Designing a minibinder for a CheW-like domain

The target, from a CheW-like domain-containing protein of candidate division NC10: MMADPLALEVLCFRLGGILWGIEAEQVDRIARPEETLDDPLLDPARVLGVAPRDSTSGQRLLLRPGAARVVLPVDEILDLVSLSTNDLAALPPLIAGALPDERIWGVGKMGDEVLLLLDVATLCGAKTQAGDMAGREEG

The starting binder, 65 residues long: MRKKLSKFMSEEQIDKLEKLVDRHFSPGEAEKFYSKFYEELKESEDHQFYVKIILTFLKLLDQSR

Modelled complex:
């Protein structure tokens, strides 16, 4: 069955024991193993607050949130999935109020799994505010 | 609260939720969290999916320490 014209194409990957998704339009490509890259490297611990399993053995995504390209190391790239409107949800109000994380704009339903949907542009902006993550408390 | 949540969640899920909430919230904050959590859970179209979303976010908080 062809995807719903309103469906969102999402690249799914694992990082820090969590499933994440990025809109396919924001993904340039997957880096080849051992490929030398000059693009800025995002540190998952600083930008997402997750500890990668092993940065030397993982995969790397080349992301294009605008004109610039950035590199995101991930633990495992899984699949390109099509999420219909029934598979997408806004962040629950509880999360928005108690657990503010602007880098995550929504959630996806992939079978029985939760997929956290990332805004890559916000990740780049959050890099300039990276000090905000250390010692953070919820209100 | 546990009896209310057991209609929607396994005991394992409730135990995990309580541990994560106790780790990250003061008692007053926890009461507000549980009240809103239960309200949103009851209204959700897929209770298990909603629970998994919340647990995933709490796990993310736990890793950010």
């Amino acid at each position: 069955m062809m995807a719903d014209p309103l469906a969102l194409e999402v690249l799914c990957f694992r990082l820090g024991g969590i499933l994440w998704g990025i809109e396919a339009e924001q993904v340039d490509r997957i880096a080849r193993p051992e490929e030398t890259l000059d693009d800025p490297l995002l540190d998952p611990a600083r930008v997402l607050g997750v500890a990668p399993r092993d940065s030397t053995s993982g995969q790397r995504l080349l992301l294009r949130p605008g004109a610039a390209r950035v590199v995101l190391p991930v633990d495992e790239i899984l699949d390109l999935v099509s999420l219909s409107t029934n598979d997408l949800a806004a962040l629950p109000p509880l999360i928005a109020g108690a657990l503010p994380d602007e880098r995550i704009w929504g959630v996806g339903k992939m079978g029985d799994e939760v997929l956290l949907l990332l805004d890559v542009a916000t990740l780049c902006g959050a890099k300039t505010q990276a000090g905000d993550m250390a010692g953070r408390e919820e209100g | 609260m546990r009896k209310k949540l057991s209609k929607f969640m396994s005991e394992e899920q409730i135990d995990k939720l309580e541990k994560l909430v106790d780790r990250h919230f003061s008692p007053g904050e926890a009461e507000k969290f549980y009240s809103k959590f239960y309200e949103e859970l009851k209204e959700s179209e897929d209770h298990q999916f909603y629970v998994k979303i919340i647990l995933t976010f709490l796990k993310l908080l736990d890793q950010s320490r």

The site was largely hydrophobic, running from the target's P92, P93, L94 and I95 across strand residues such as V107, V114, L116, I18 and W20. The binder's fourth helix laid F49, I53, I54, F57 and L60 along this surface. Its third helix gathered F33, K36, F37 and E40 around target L94, and D46, in the connecting loop, formed a salt bridge with target K109.

All structures and outcomes here were computed, and none was confirmed by experiment. Each variant was made from the best design so far, the incumbent, and compared with it. Residues belong to the binder unless marked as the target's.

1. The binder carrying E29→R and E40→V was predicted to bind far less well than the starting design. Position 29 had no lasting contact with the target in either form. E40 had rested against target P93 and L94 and hydrogen-bonded to the backbone of the latter, and valine kept none of this. That loss seemed the likelier cause, although the replacements were not tested separately.

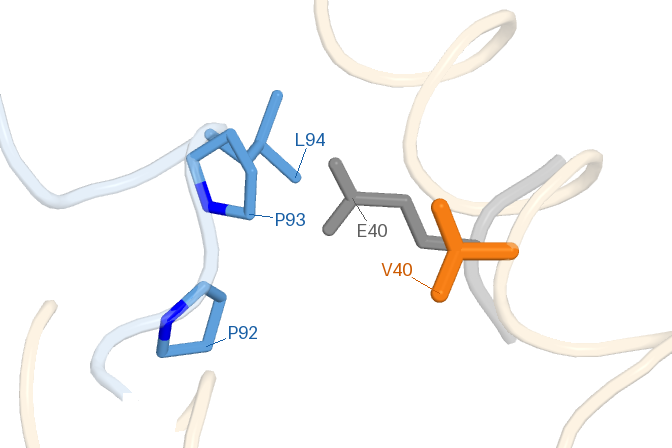
E40→V beside target P92, P93 and L94, with the old side chain gray, the new one orange and target residues blue. These views use one predicted model apiece and draw its polar contacts as dashes; the text counts only contacts that most of the models share.

2. Per the model, E40→V with D46→M probably lowered affinity sharply. No reliable placement on the target emerged, so the new contacts could not be read. Chemically, valine could not supply glutamate's hydrogen bond, nor methionine the salt bridge to target K109.

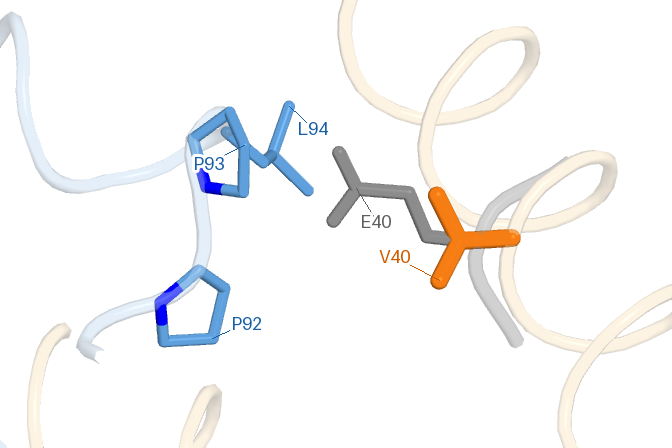
E40→V with target P92, P93 and L94.

3. In the model, F49→A, L58→P and Q63→T appeared to leave the binder much worse at binding. F49 had covered target V107, G108, K109 and V114, whereas alanine only grazed that lysine. Threonine lost the hydrogen bond to the backbone of target G16, and the binder shifted on the site. Proline may also have distorted the fourth helix, so any of the three could have contributed.

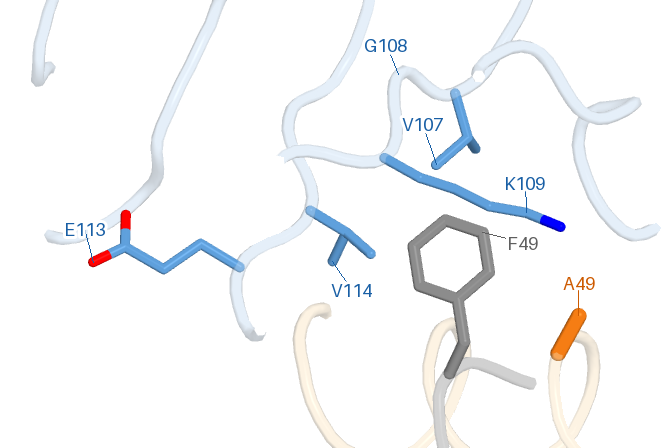
F49→A beside target V107, G108, K109 and V114.

4. According to the prediction, the variant with E40→V and L60→F bound far more weakly than the incumbent. Phenylalanine kept leucine's contacts with target I18 and W20 and added target V50, D101, I104 and L116. However, V40 again made no stable contact, and S64 lost a hydrogen bond to target G49. Wider packing in one place apparently did not offset losses elsewhere.

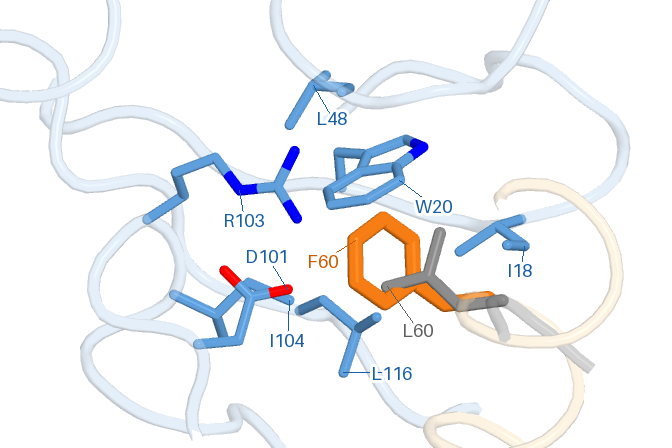
L60→F among target I18, W20, D101, I104 and L116.

5. For the variant with F37→Y and D46→S, expected binding was on par with the incumbent's. Tyrosine lay against target L94 as phenylalanine had, while serine gave up the salt bridge to target K109. This suggested that the bridge was dispensable, as ion pairs exposed to water often are. The starting design remained the incumbent.

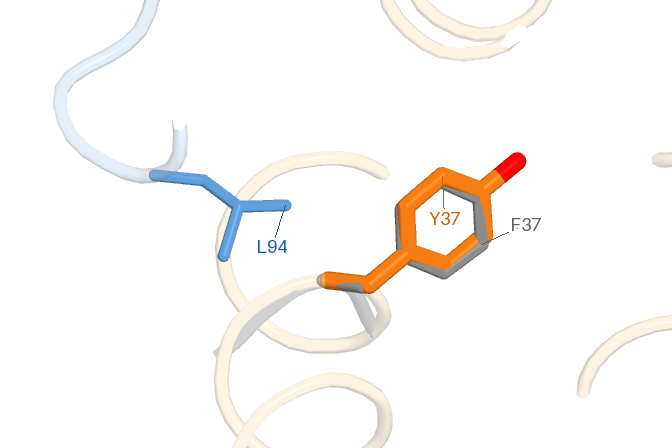
F37→Y next to target L94.

6. The binder carrying F57→M and L61→Y outperformed the incumbent in predicted binding. Methionine kept the contacts with target L91, I95, I104 and L116, and tyrosine stayed against target L99. The gains lay elsewhere: F25 and F33 reached target A98, and L58 settled against target L99. A flexible methionine may have let the helices seat more closely, but its effect could not be separated from tyrosine's. Both replacements were carried forward.

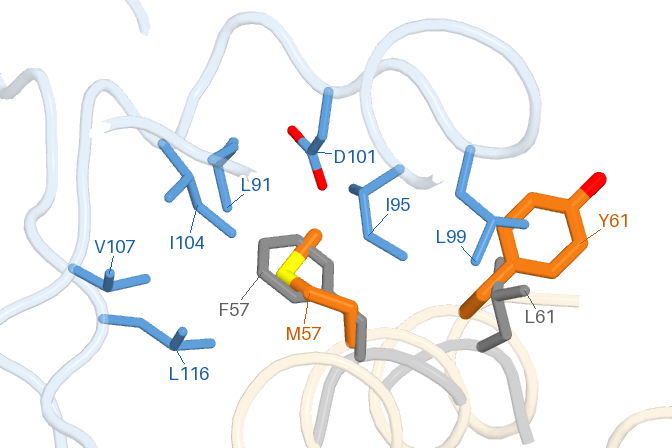
F57→M and L61→Y with target L91, I95, L99, I104 and L116.

7. E40→Y with Y50→M probably cut affinity steeply, per the model. Methionine preserved the contact with target P92. Tyrosine at 40 still touched target P93 but lost both the packing and the backbone hydrogen bond at target L94. Bulk seemed a poor substitute for a well-placed carboxylate.

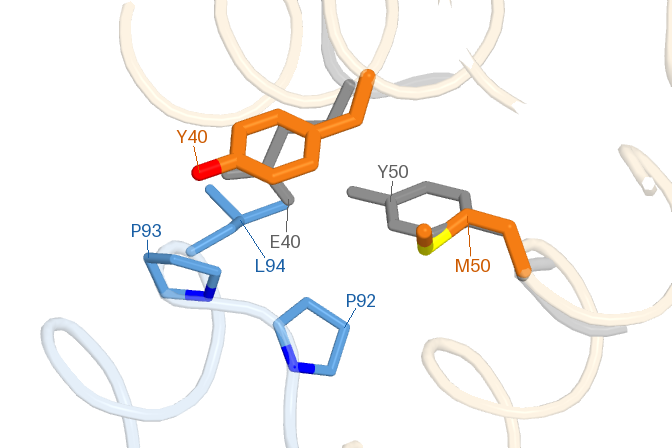
E40→Y and Y50→M near target P92, P93 and L94.

8. As modelled, E40→F and I54→M appeared to make a much poorer binder. Phenylalanine met target P92 but could not accept the hydrogen bond from target L94. Methionine at 54 kept target I95 and exchanged target P92 for L94, while I53 also left that proline. The missing hydrogen bond was again a plausible cause.

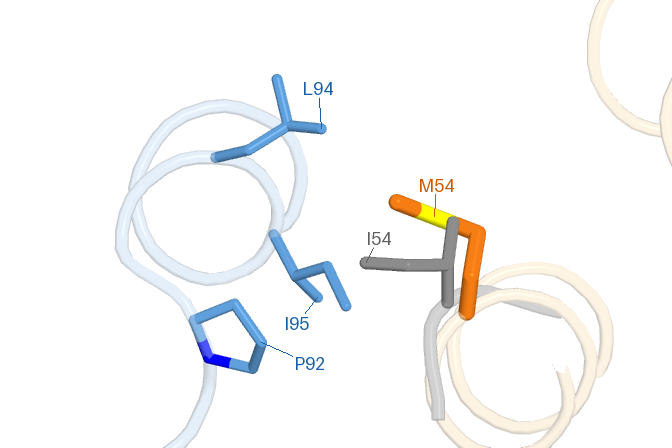
I54→M beside target P92, L94 and I95.

9. The prediction had the variant with K19→Y and L60→K binding better than the incumbent. Position 19 made no persistent contact before or after. Lysine at 60 retained the packing against target I18 and W20, reached target I104, hydrogen-bonded to the backbone of target L48 and formed a salt bridge with target D101. A hydrocarbon stem with a charged tip seemed to suit this mixed surface, despite the like charge of target R103 nearby. Y61 also gained a hydrogen bond to the backbone of target P100. Both replacements joined the incumbent.

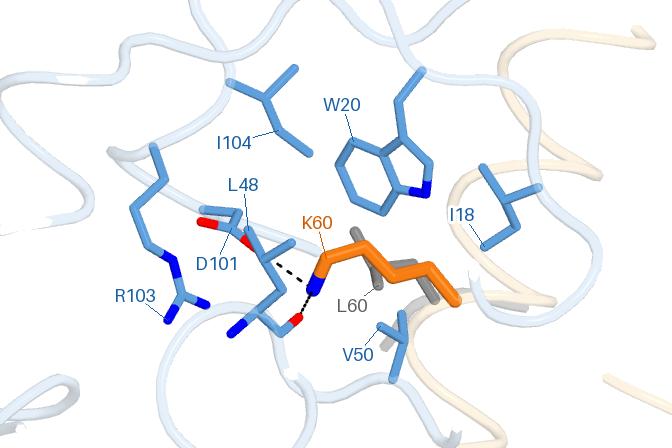
L60→K among target I18, W20, L48, D101 and R103.

10. With F37→L, F49→E and Q63→R, binding was expected to be far weaker than the incumbent's. Leucine still touched target L94. Glutamate at 49 paired with target K109, but D46 lost its own bridge there, and the ring's packing over target V107, G108 and V114 vanished. Arginine at 63 dropped a hydrogen bond to the backbone of target A51 and brought positive charge near target R53. Both lost packing and repulsion may have mattered.

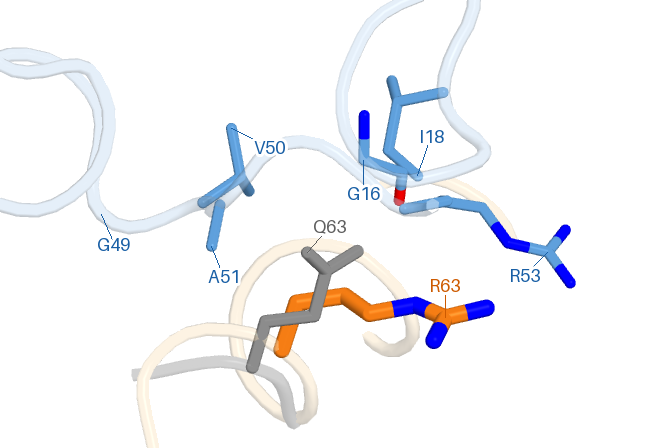
Q63→R near target G16, V50, A51 and R53.

11. The binder carrying F25→L, F33→Y and E40→R fell far short of the incumbent in computed binding. Leucine at 25 let go of target A98, and tyrosine at 33 traded target A98 and L99 for I95. Arginine touched target P93 without bonding to the backbone of target L94. Its side chain donates hydrogen bonds, whereas this spot appeared to need an acceptor.

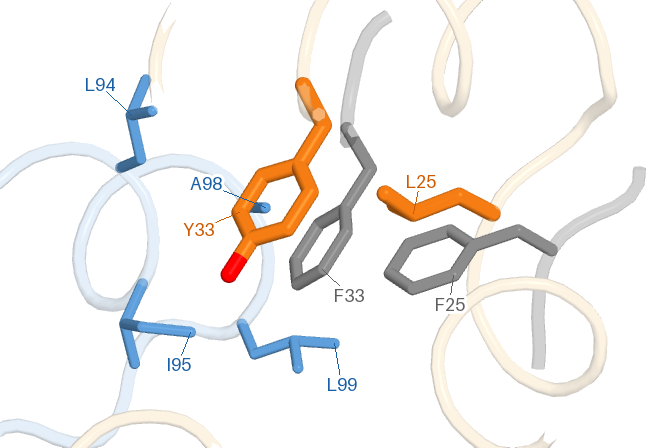
F33→Y and F25→L with target L94, I95, A98 and L99.

12. The model indicated that F37→P with K59→P probably caused a large drop in affinity. F37 had leaned on target L94, and K59 had hydrogen-bonded to the backbone of target G17. The variant had no dependable bound arrangement to inspect. Proline lacks the amide hydrogen that helical bonding needs, so disruption of the two contact helices was a reasonable inference.

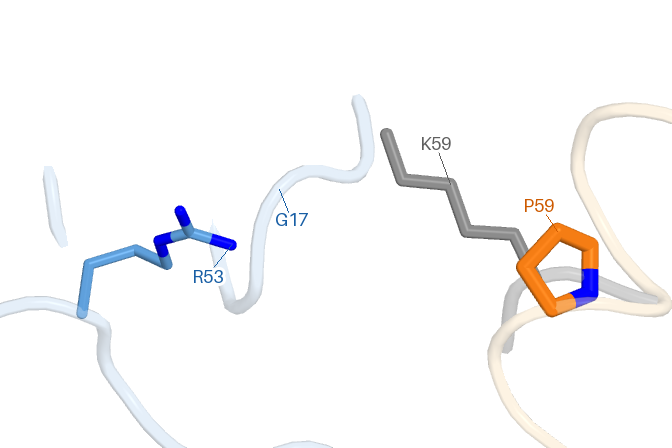
K59→P near target G17 and R53.

13. In the model, F33→V, K52→E and I54→L seemed to leave the binder worse at binding. The smaller valine kept target L94 but no longer reached target A98 or L99. Glutamate at 52 lost the hydrogen bond to the backbone of target D112, itself an acidic residue. Leucine at 54 moved from target P92 to L94 while keeping target I95. New packing elsewhere, including F25 against target L99, apparently did not compensate.

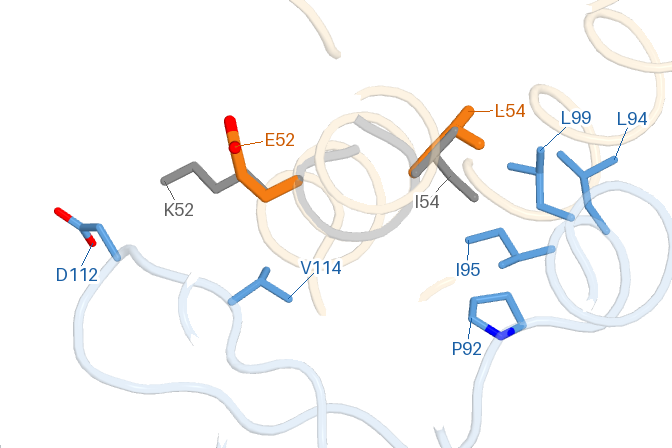
I54→L and K52→E with target P92, L94, I95, D112 and V114.

14. According to the prediction, the variant with L58→I and Q63→F bound much worse than the incumbent. Isoleucine maintained the contact with target L99. Phenylalanine stayed against target V50 but forfeited glutamine's hydrogen bonds to the backbone of target G16 and A51. Those bonds offered the clearest explanation, though isoleucine's weaker preference for helices may have added to the cost.

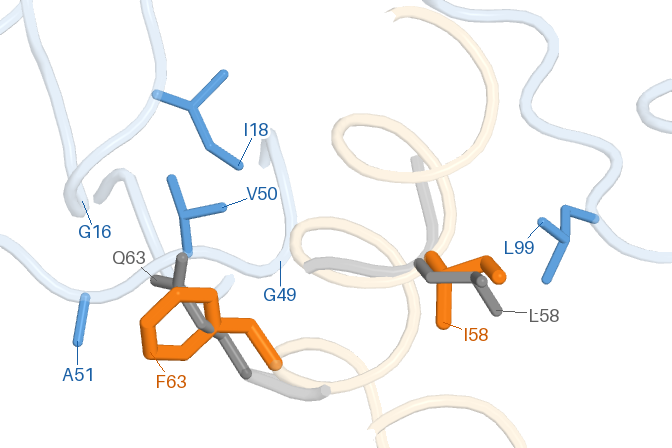
Q63→F and L58→I with target G16, V50, A51 and L99.

15. For the variant with E40→F, D46→E and Y61→D, expected binding lay far below the incumbent's. Glutamate at 46 preserved the salt bridge to target K109, but phenylalanine at 40 found no regular partner. Aspartate at 61 still touched target L99, yet lost tyrosine's packing and backbone hydrogen bond at target P100. Positions 40 and 61 were thus the likelier sources of the decline.

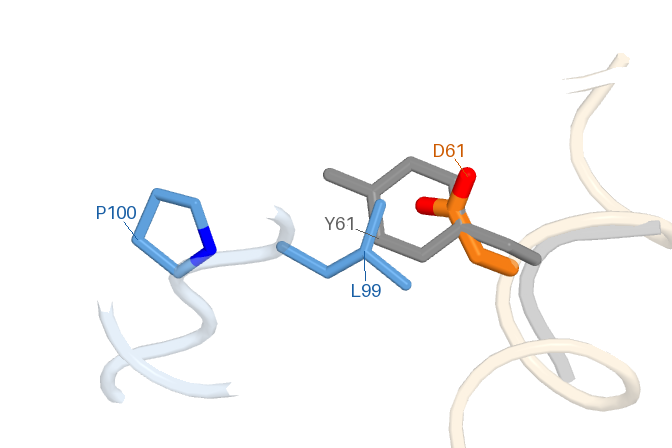
Y61→D beside target L99 and P100.

16. The binder carrying E18→I, K36→Q and I54→V was predicted to outperform the incumbent in binding. Position 18 had no consistent contact in either form. Glutamine at 36 kept target L94 and released target P93, valine at 54 exchanged target P92 for L94, and M57 regained target L91. These contacts did not readily explain the gain, since methionine and leucine at 54 had made the same exchange in variants that fared poorly. All three replacements were kept.

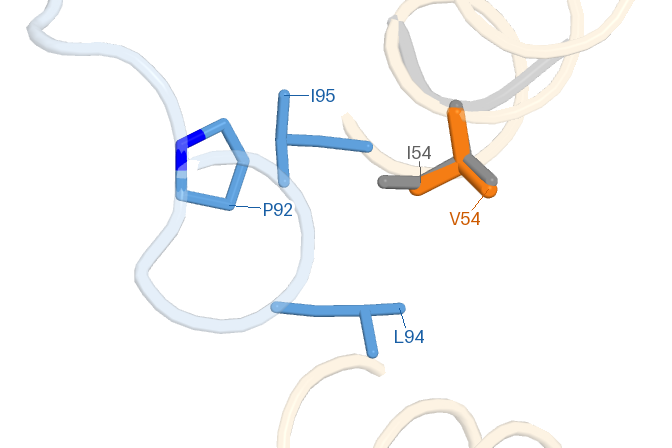
I54→V beside target P92, L94 and I95.

This last variant was the best overall, with predicted binding far better than the starting design's. It carried E18→I, K19→Y, K36→Q, I54→V, F57→M, L60→K and L61→Y.

Its sequence: MRKKLSKFMSEEQIDKLIYLVDRHFSPGEAEKFYSQFYEELKESEDHQFYVKIVLTMLKKYDQSR

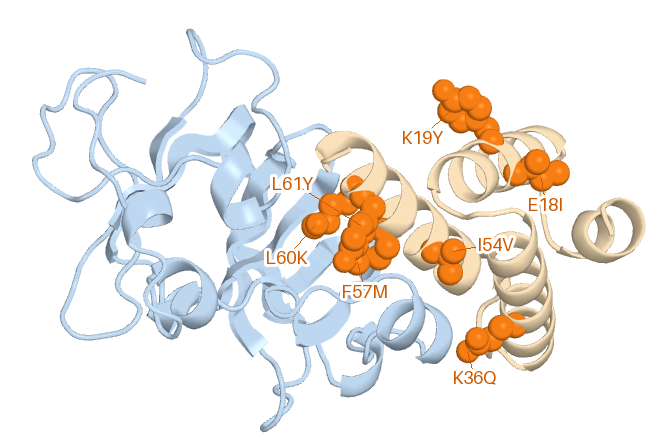
The final complex, with the target pale blue, the binder pale orange and side chains that differ from the start as orange spheres.

For this target, the predictions favored a hydrophobic center edged with polar side chains that reach the target's backbone. Because replacements always came in groups, each position's role remained an inference. Along the fourth helix, the favored pattern was an aromatic ring at 49 over target V107 to K109, aliphatic residues at 53 and 54, and methionine at 57 together with tyrosine at 61. Aromatic rings at 25, 33 and 37 covered the target's surface from L94 to L99.

At the edges, the predictions favored glutamate at 40 to accept a hydrogen bond from target L94, lysine at 60 to span target W20 and D101, and glutamine at 63 to bond with the backbone of target G16 and A51. Lysine at 52 had thinner support, and the salt bridge from 46 appeared optional. They argued against hydrophobic, aromatic or positive side chains at 40, small or acidic ones at 49, aspartate at 61, the loss of glutamine at 63, and proline within either contact helix.